# Fitting a minibinder to a bacterial transcriptional regulator

How can a small protein cover oily side chains while accommodating the charges beside them? This site on a transcriptional regulator protein from Alphaproteobacteria poses that problem: its isoleucines, leucines and methionine favor burial, while its glutamates, arginines and lysines need water or polar partners. All structures and binding effects here come from computation rather than experiment.

Target sequence: MFSGETRLDEKDREILLILQDNADQPAKAIAQVVNLSPSAVERRISKLKREGVIDRIVAVVSPAAVRRNLRILVEIEIQNEYRHNLEAFQRWLVQAPEVQSCWYVTGDTDFVLSVTVRDIEEYNAFIERMMTDLRELVRKYKSLIALKTIKHGMALSVDE

Starting binder, 92 residues: SEKGYSFEYEQVGDIYVQKALLAKLDKIKDPEEREQARIVSEMGMQILIGAVNSMKRILAAEGKKFRVTVSESDDPKYYHVPIPTAVIKVLN

The predicted pose of the binder on its target:
């Protein structure tokens, strides 16, 4: 849908900005900000969900509250003989709860993961599990400790 | 390529690595920067030890050998303290 033609007007964009900041508020509050009736806001939000512009609404959990304060980026290089068929590797990563993000990238590495865990013991257990299950596919990997999270968010610019 | 030095993992080597790290940390004049560098270097070392121990368990059970090459950057990006980086290659 939004990789092709878009049907967003200015009010839709204003609503999206408000929802990306805090979706847990009544339509009446949103309506006052965007100068629409509450029913018009509700109708627009329903349309945005139906059309897939709003993919989903989720809670943002505080890492500190759940003690997941250790983030590590993992660069993974795949053995050359396996690069044409990475479905098992990708499926394993998708199902790993420690992995928040996984990108197949250009350059000298093949995958970059964002791993968020409680401590180094949990990280080492994750690596052991990965290497136990996938070691024949992995040529090498590198662990990059995120020393400071300067910005981490999901908000997108929605203007033209 | 990256500048650095190499060491092997050993229980006695833990003592040696900590001494060399302490000497480098003492050269950092800002106390807050020095403490952050200490924390990060210790985390990096624990990750390295964990990786080596995991490979010993997994590969020894299969009768395979591995090589660990550890390097440290001479110019670490954030704290100017070497962060151990391990490359583990399966041999055989």
């Amino acid at each position: 849908m939004f990789s092709g033609e878009t049907r967003l007007d200015e009010k839709d964009r204003e609503i999206l900005l408000i929802l990306q900041d805090n979706a847990d508020q009544p339509a009446k509050a949103i309506a006052q900000v965007v100068n629409l009736s509450p029913s018009a806001v509700e109708r627009r939000i329903s349309k945005l969900k139906r059309e897939g512009v709003i993919d989903r609404i989720v809670a943002v959990v505080s890492p500190a509250a759940v003690r997941r304060n250790l983030r590590i980026l993992v660069e993974i290089e795949i053995q050359n003989e396996y690069r044409h068929n990475l479905e098992a590797f990708q499926r394993w990563l998708v199902q790993a709860p420690e992995v928040q993000s996984c990108w197949y990238v250009t350059g000298d590495t093949d995958f970059v993961l964002s791993v968020t865990v409680r401590d180094i013991e949990e990280y080492n257990a994750f690596i052991e599990r990965m290497m136990t299950d996938l070691r024949e596919l992995v040529r090498k990997y590198k662990s990059l400790i995120a020393l400071k999270t300067i910005k981490h968010g999901m908000a997108l610019s929605v203007d033209e | 390529s990256e500048k650095g030095y190499s060491f092997e993992y050993e229980q006695v080597g833990d003592i040696y690595v900590q001494k060399a790290l302490l000497a480098k940390l003492d050269k950092i004049k800002d106390p807050e920067e020095r403490e952050q560098a200490r924390i990060v270097s210790e985390m990096g070392m624990q990750i390295l030890i964990g990786a080596v121990n995991s490979m010993k368990r997994i590969l020894a059970a299969e009768g395979k050998k591995f090589r660990v090459t550890v390097s440290e950057s001479d110019d670490p990006k954030y704290y100017h303290v070497p962060i151990p980086t391990a490359v583990i290659k399966v041999l055989n």

The starting design relies mainly on one helix. Its M43 and I47 rest against target I120 and I145, and I58 meets target M131 and T132. R57 and E62 form salt bridges with target E128 and R135, respectively.

Each variant is compared with the parent sequence, meaning the best design so far. Residues belong to the binder unless labelled as the target's.

## 1. M43I and V87Q

Q: Is the M43I, V87Q variant predicted to bind less well than the parent sequence?

A: Yes, weaker binding is predicted. In the parent, helical M43 lies against target I120 and I145, and strand residue V87 against target K140. The variant has no reliable modelled placement, so its contacts are unknown. Branched isoleucine may fit less well than flexible methionine, or polar glutamine may replace valine poorly.

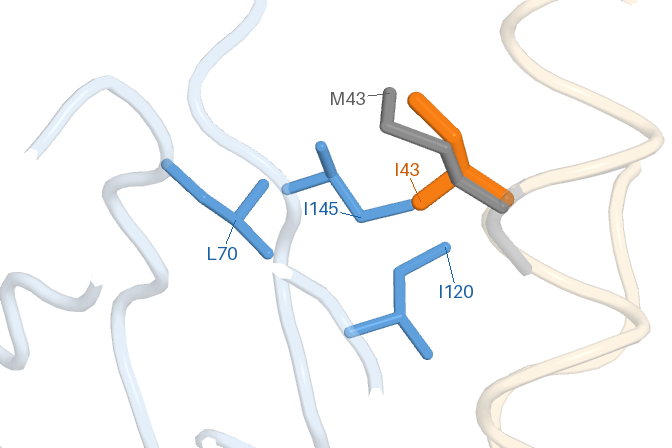
M43I near target L70, I120 and I145, with the old side chain gray, the new one orange and target residues blue. These views use one predicted model apiece and draw its polar contacts as dashes; the description keeps to bonds found in a majority of the models.

## 2. M43D, Q46S and E62Q

Q: If you tried M43D, Q46S and E62Q, what would you anticipate for binding?

A: A predicted decline, with no dependable placement. Aspartate brings charge toward oily target I120 and I145, serine shortens a side chain resting on target I120, and glutamine removes the charge paired with target R135. Any of these helix changes could contribute.

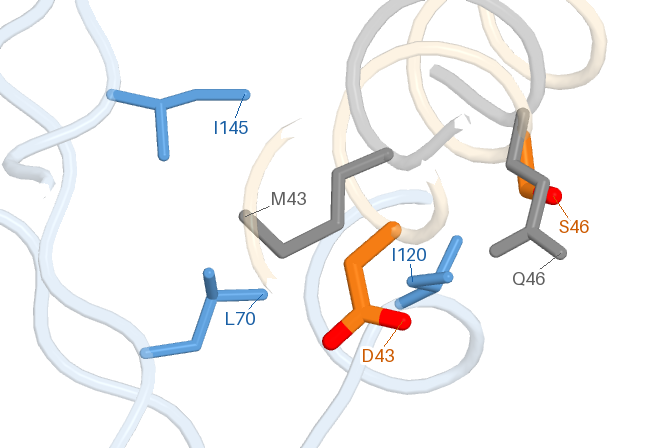
M43D and Q46S with target L70, I120 and I145.

## 3. Q46S and A51V

Q: Would Q46S with A51V hurt the binder's modelled grip?

A: Yes, it is predicted to weaken. Q46 contacts target I120 and makes a hydrogen bond involving backbone with target N124, while A51 only grazes target Y141. Serine may give up packing, or valine may crowd the helix face, though the new arrangement is uncertain.

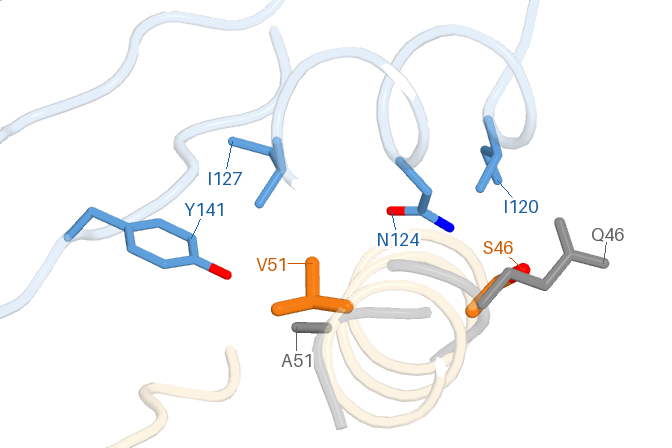
Q46S and A51V with target I120, N124, I127 and Y141.

## 4. I58K and K89E

Q: Are I58K and K89E expected to make this binder stickier?

A: No, it is predicted to be less sticky and has no clear docking position. Reversing the charge of strand residue K89 should ease repulsion from target R139. Putting a charge where I58 meets target M131 and T132 may cost more than that saves.

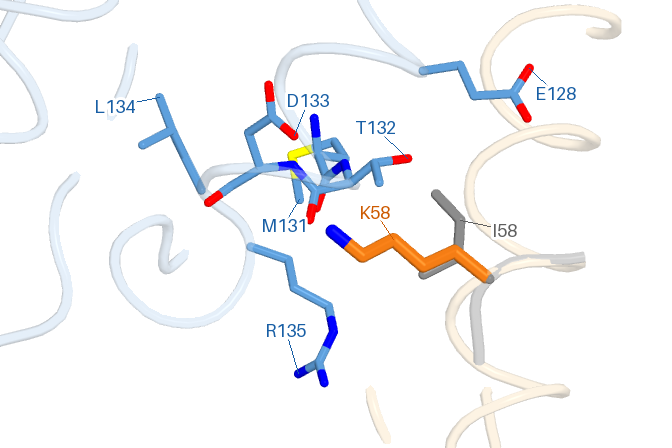
I58K, overlaid on the parent's pose, with target E128, M131, T132 and R135.

## 5. I49P and I58M

Q: Is weaker binding expected from I49P with I58M?

A: Yes, weaker binding is predicted, and the complex is poorly defined. I49 has no stable target contact, but proline lacks the backbone NH that a helix needs and could distort it. Methionine keeps position 58 hydrophobic, which seems the milder change.

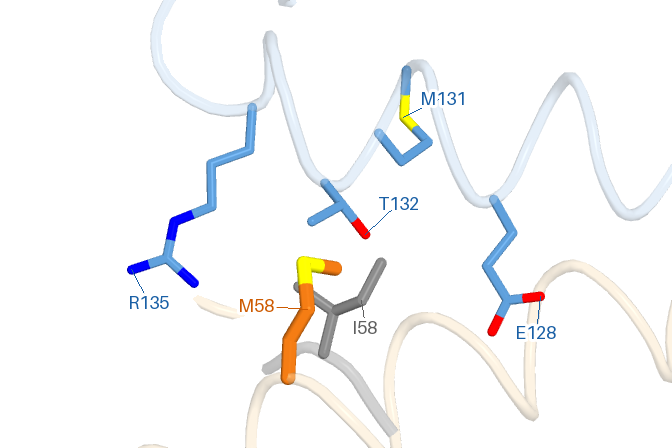
I58M with target E128, M131, T132 and R135.

## 6. G44S, S54D and K89G

Q: What would you anticipate from G44S, S54D and K89G?

A: A decline in predicted binding. S54 sits against target E128, so aspartate could set two negative charges together. Serine adds bulk where G44 skims target I145, and glycine may loosen the strand even as it removes a like charge near target R139. No trustworthy placement emerges to distinguish these explanations.

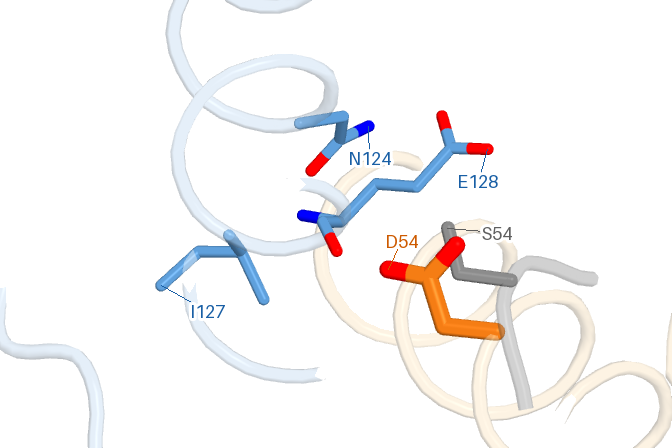
S54D with target N124, I127 and E128.

## 7. A51L, Y78L and K89T

Q: Would A51L, Y78L and K89T loosen the binder's predicted hold?

A: Yes, modelled binding weakens and the fit becomes uncertain. Leucine may be too large where A51 brushes target Y141, and loop residue Y78 loses the ring that lay against target L147. Removing the positive charge near target R139 again fails to rescue a combination.

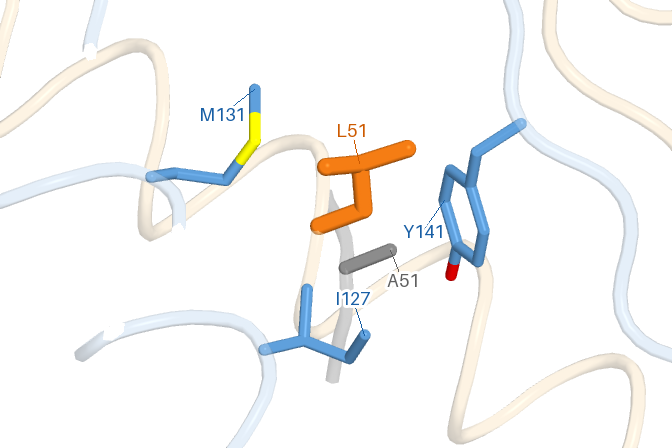
A51L with target I127, M131 and Y141.

## 8. I58E, K64Q and Y78F

Q: Is the binder predicted to be stickier with I58E, K64Q and Y78F?

A: No, it is computed to be less sticky, with no settled position. In the loops, glutamine removes a like charge near target R135 and phenylalanine keeps a ring for target L147. Charge at position 58, which faced target M131 and T132, is a plausible culprit but is not tested alone.

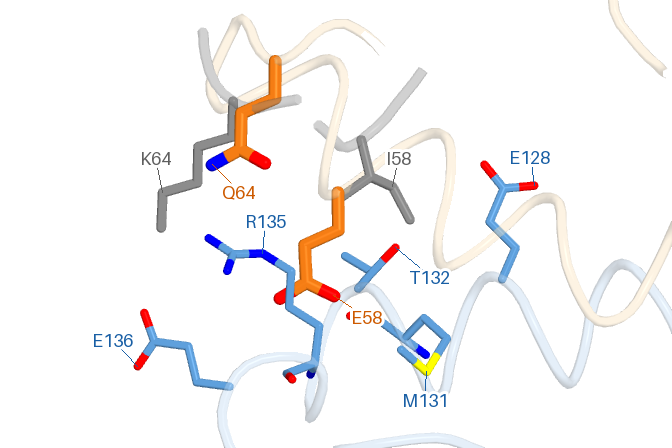
I58E and K64Q, overlaid on the parent's pose, with target M131, T132, R135 and E136.

## 9. G44A, R57E and K64M

Q: Is poorer binding expected with G44A, R57E and K64M?

A: Yes, poorer binding is predicted. R57E could turn the salt bridge with target E128 into repulsion. Alanine adds a methyl group near target I145, and methionine removes a charge near target R135, but without a reliable structure their effects are unknown.

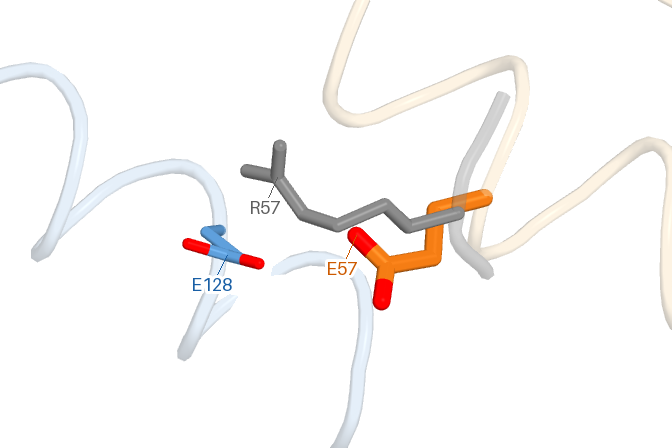
R57E with target E128.

## 10. Q46L and I47Y

Q: If you tried Q46L with I47Y, how would you expect binding to fare?

A: A decline is predicted, and the new contacts are unresolved. I47 nestles among target I120, Y123 and I145, where a tyrosine ring may not fit. Leucine also alters the neighboring position, which met target I120 and N124.

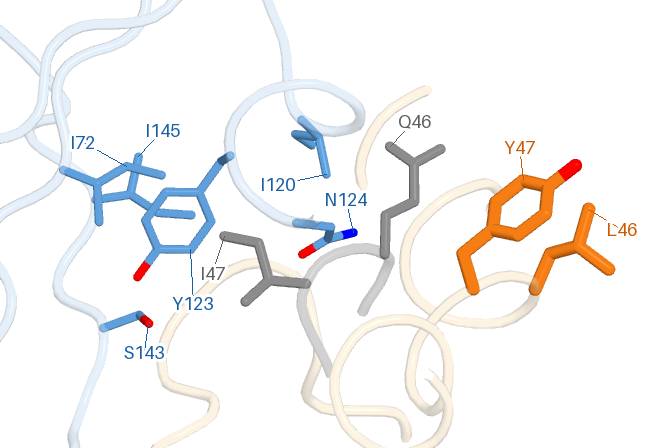
I47Y and Q46L, overlaid on the parent's pose, with target I120, Y123, N124 and I145.

## 11. K29P, I58M and P84K

Q: Would K29P, I58M and P84K hurt the modelled grip?

A: No, predicted binding holds steady, although the binder shifts. M58 lies against target M131 and T132 as isoleucine did, suggesting that either hydrophobic side chain can serve. Loop position 29 and strand position 84 make no lasting contact before or after. The starting design remains the parent sequence.

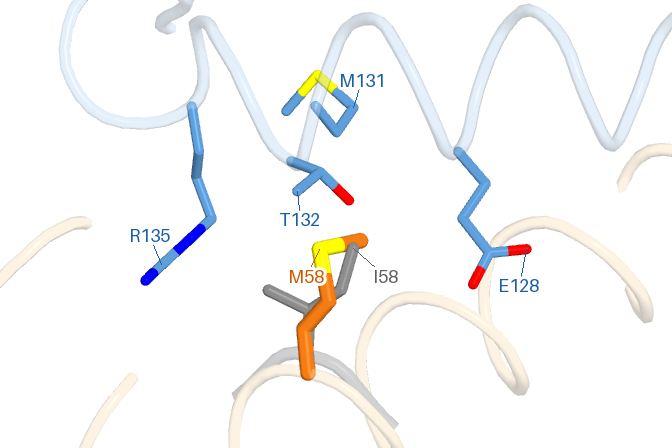
I58M with target E128, M131, T132 and R135.

## 12. M43Q and I58M

Q: Are M43Q and I58M expected to make the binder stickier?

A: No, it is predicted to be less sticky and cannot be placed with confidence. Because I58M is tolerated in variant 11, suspicion falls on M43Q. Glutamine has roughly methionine's reach but offers a polar amide to target I120 and I145.

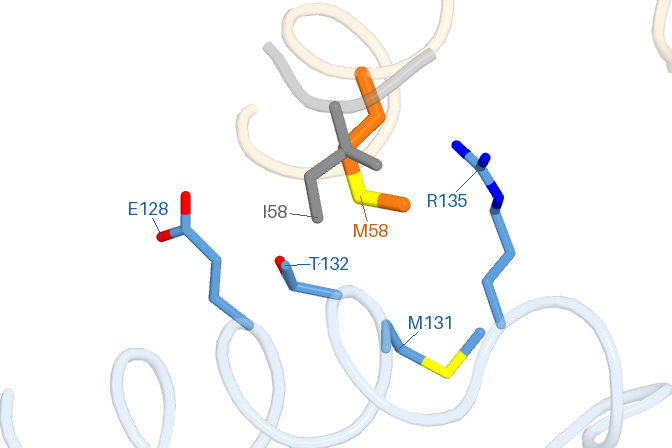
I58M beside target E128, M131, T132 and R135.

## 13. L59T, K64D and I88M

Q: Are L59T, K64D and I88M predicted to give weaker binding than the parent sequence?

A: Yes, weaker binding is expected, with an uncertain placement. Aspartate could attract target R135, but threonine shortens L59, which leaned on that arginine, and suits a helix less well. Strand residue I88 only brushes target R139 and Y141, so its role is unclear.

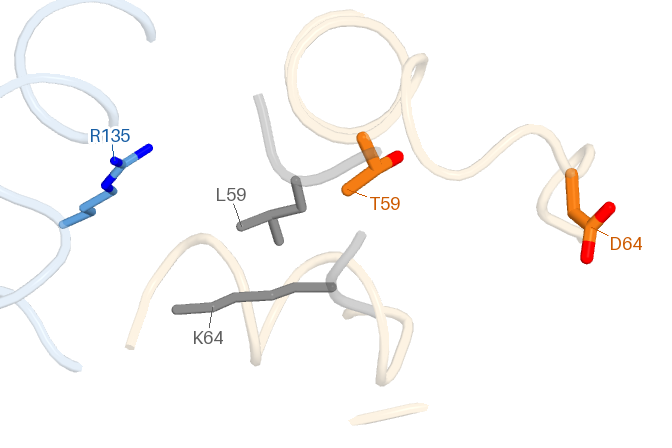
L59T and K64D with target R135.

## 14. E2H

Q: What outcome would you anticipate from E2H?

A: An improvement in predicted binding. The binder shifts on the target, yet neither glutamate nor histidine at this loop position makes a persistent contact, so the contacts do not explain the gain. E2H enters the parent sequence.

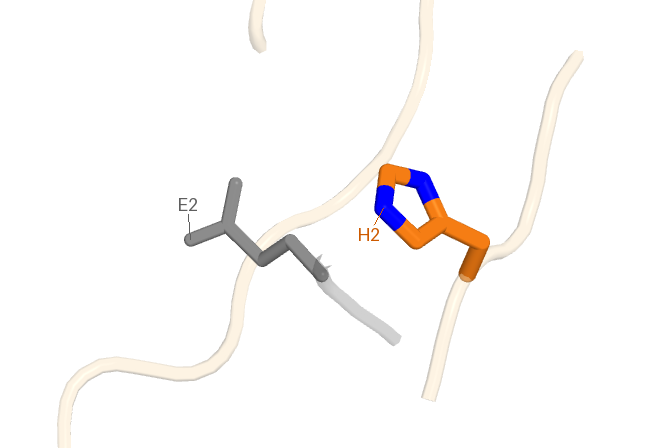
E2H, with the old binder overlaid on the new pose and no target residue close enough to draw.

## 15. S6A, Q11R and Q18F

Q: Would S6A, Q11R and Q18F hurt the binder's modelled grip?

A: No, they are predicted to improve it greatly, and all three are carried forward. None of the old residues held a steady contact. On the first strand, R11 now forms a salt bridge with target E136 and a backbone-to-backbone hydrogen bond with target R139, despite the like charge of nearby target R135. A6 grazes target S143 and I145, while F18, on the second strand, has no regular target partner.

The binder also shifts. F7 gains packing and a backbone-to-backbone hydrogen bond with target S143, and K3 reaches target L147, while M55 leaves target M131 and L59 leaves target R135. Closer pairing of binder and target strands plausibly explains the gain, though no single change can take the credit.

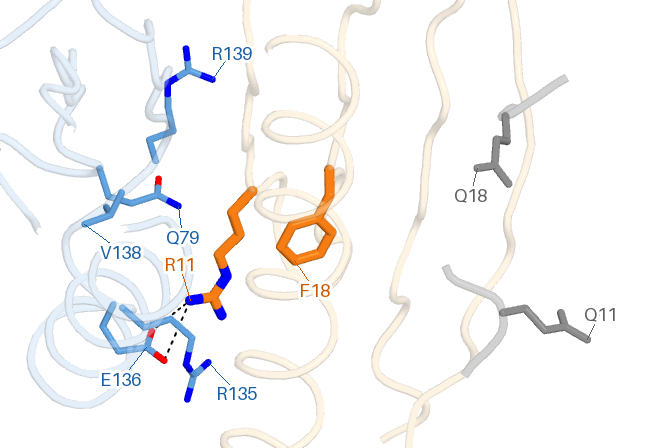
Q11R and Q18F, with the old binder overlaid on the new pose, and target Q79, R135, E136, V138 and R139.

## 16. G44L and Y79D

Q: Are G44L and Y79D expected to make this binder stickier?

A: Yes, it is predicted to be stickier, and both join the parent sequence. G44 has no steady contact in the parent, whereas L44 reaches from the helix to target I145, plausibly burying more oily surface. Loop position 79 has no stable contact with either side chain. Elsewhere, E8 gains a salt bridge with target K142 and K3 loses target L147, so leucine may be only part of the explanation.

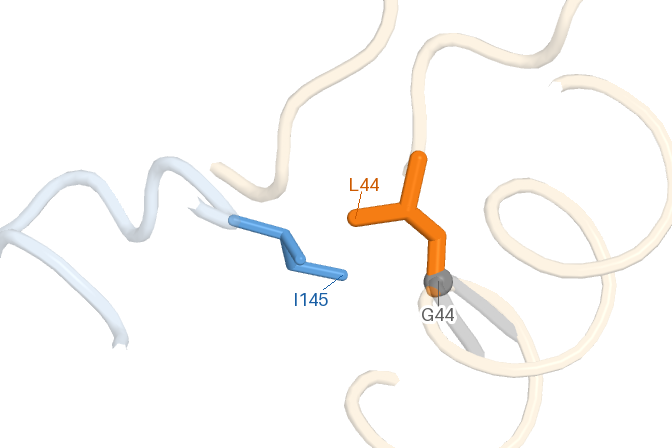
G44L with target I145.

## 17. E10P and E62P

Q: Is the E10P, E62P variant predicted to bind less well?

A: Yes, far weaker binding is predicted, with no credible placement. E10 pairs with target R139 and rests on target K140, while E62 pairs with target R135. The prolines remove both charges and may also distort the first strand and the helix.

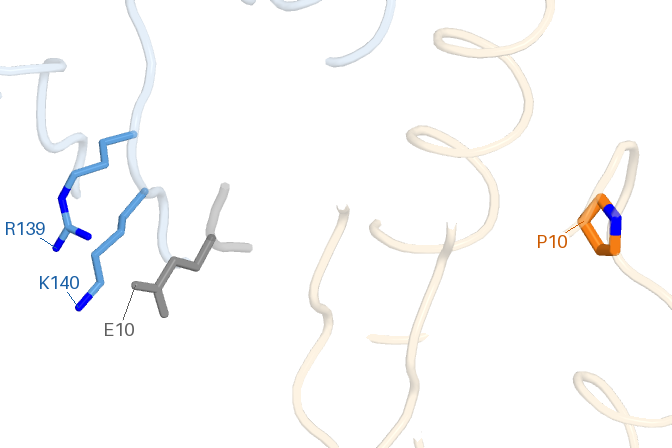
E10P, overlaid on the parent's pose, with target R139 and K140.

## 18. E10Y and E62D

Q: If you tried E10Y and E62D, what would you anticipate?

A: Essentially no change in predicted binding, so the parent sequence stays. Y10 loses the salt bridge with target R139 but still lies against target K140, and D62 keeps the bridge with target R135. The charge at position 10 thus appears dispensable, suggesting that variant 17 suffers from backbone disruption or the lost charge at 62.

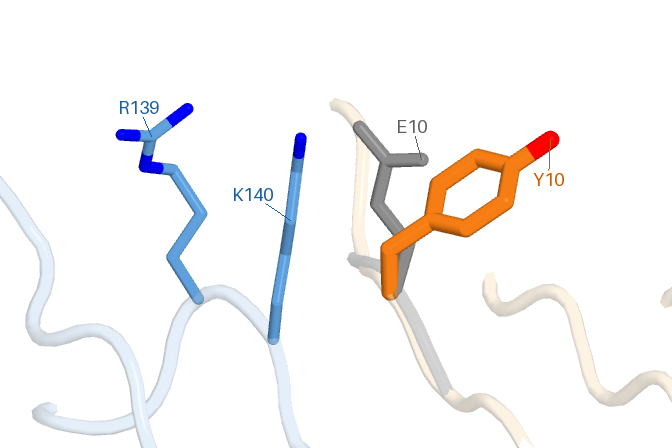
E10Y with target R139 and K140.

## What this target wants from a binder

The best design is variant 16, carrying E2H, S6A, Q11R, Q18F, G44L and Y79D. It is predicted to bind far better than the start, with a confidently modelled interface.

Final sequence: SHKGYAFEYERVGDIYVFKALLAKLDKIKDPEEREQARIVSEMLMQILIGAVNSMKRILAAEGKKFRVTVSESDDPKYDHVPIPTAVIKVLN

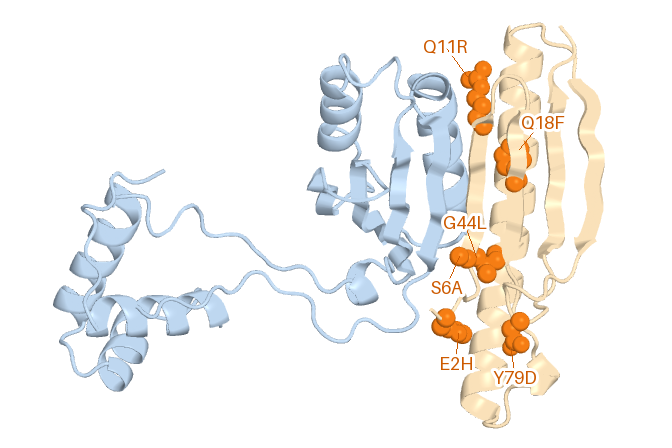
The final complex, with the target pale blue, the binder pale orange and side chains that differ from the start as orange spheres.

The predictions favor a strand and a helix working together. On the strand, F7, Y9 and R11 pair their backbones with target S143, Y141 and R139, respectively. The aromatic residues add packing, while E8 and R11 complement the charges of target K142 and E136.

On the helix, they favor hydrophobic side chains at 40, 43, 44 and 47 over target I120, Y123, I145 and L147, and isoleucine or methionine at 58 against target M131 and T132. A positive residue at 57 suits target E128, and an acidic one at 62 suits target R135.

They disfavor variants with polar or charged residues at 43, charge at 58, acids facing target E128, extra bulk at 47 or 51, or proline within the contacting helix or strand. Since those changes come in combinations, each warning remains an inference.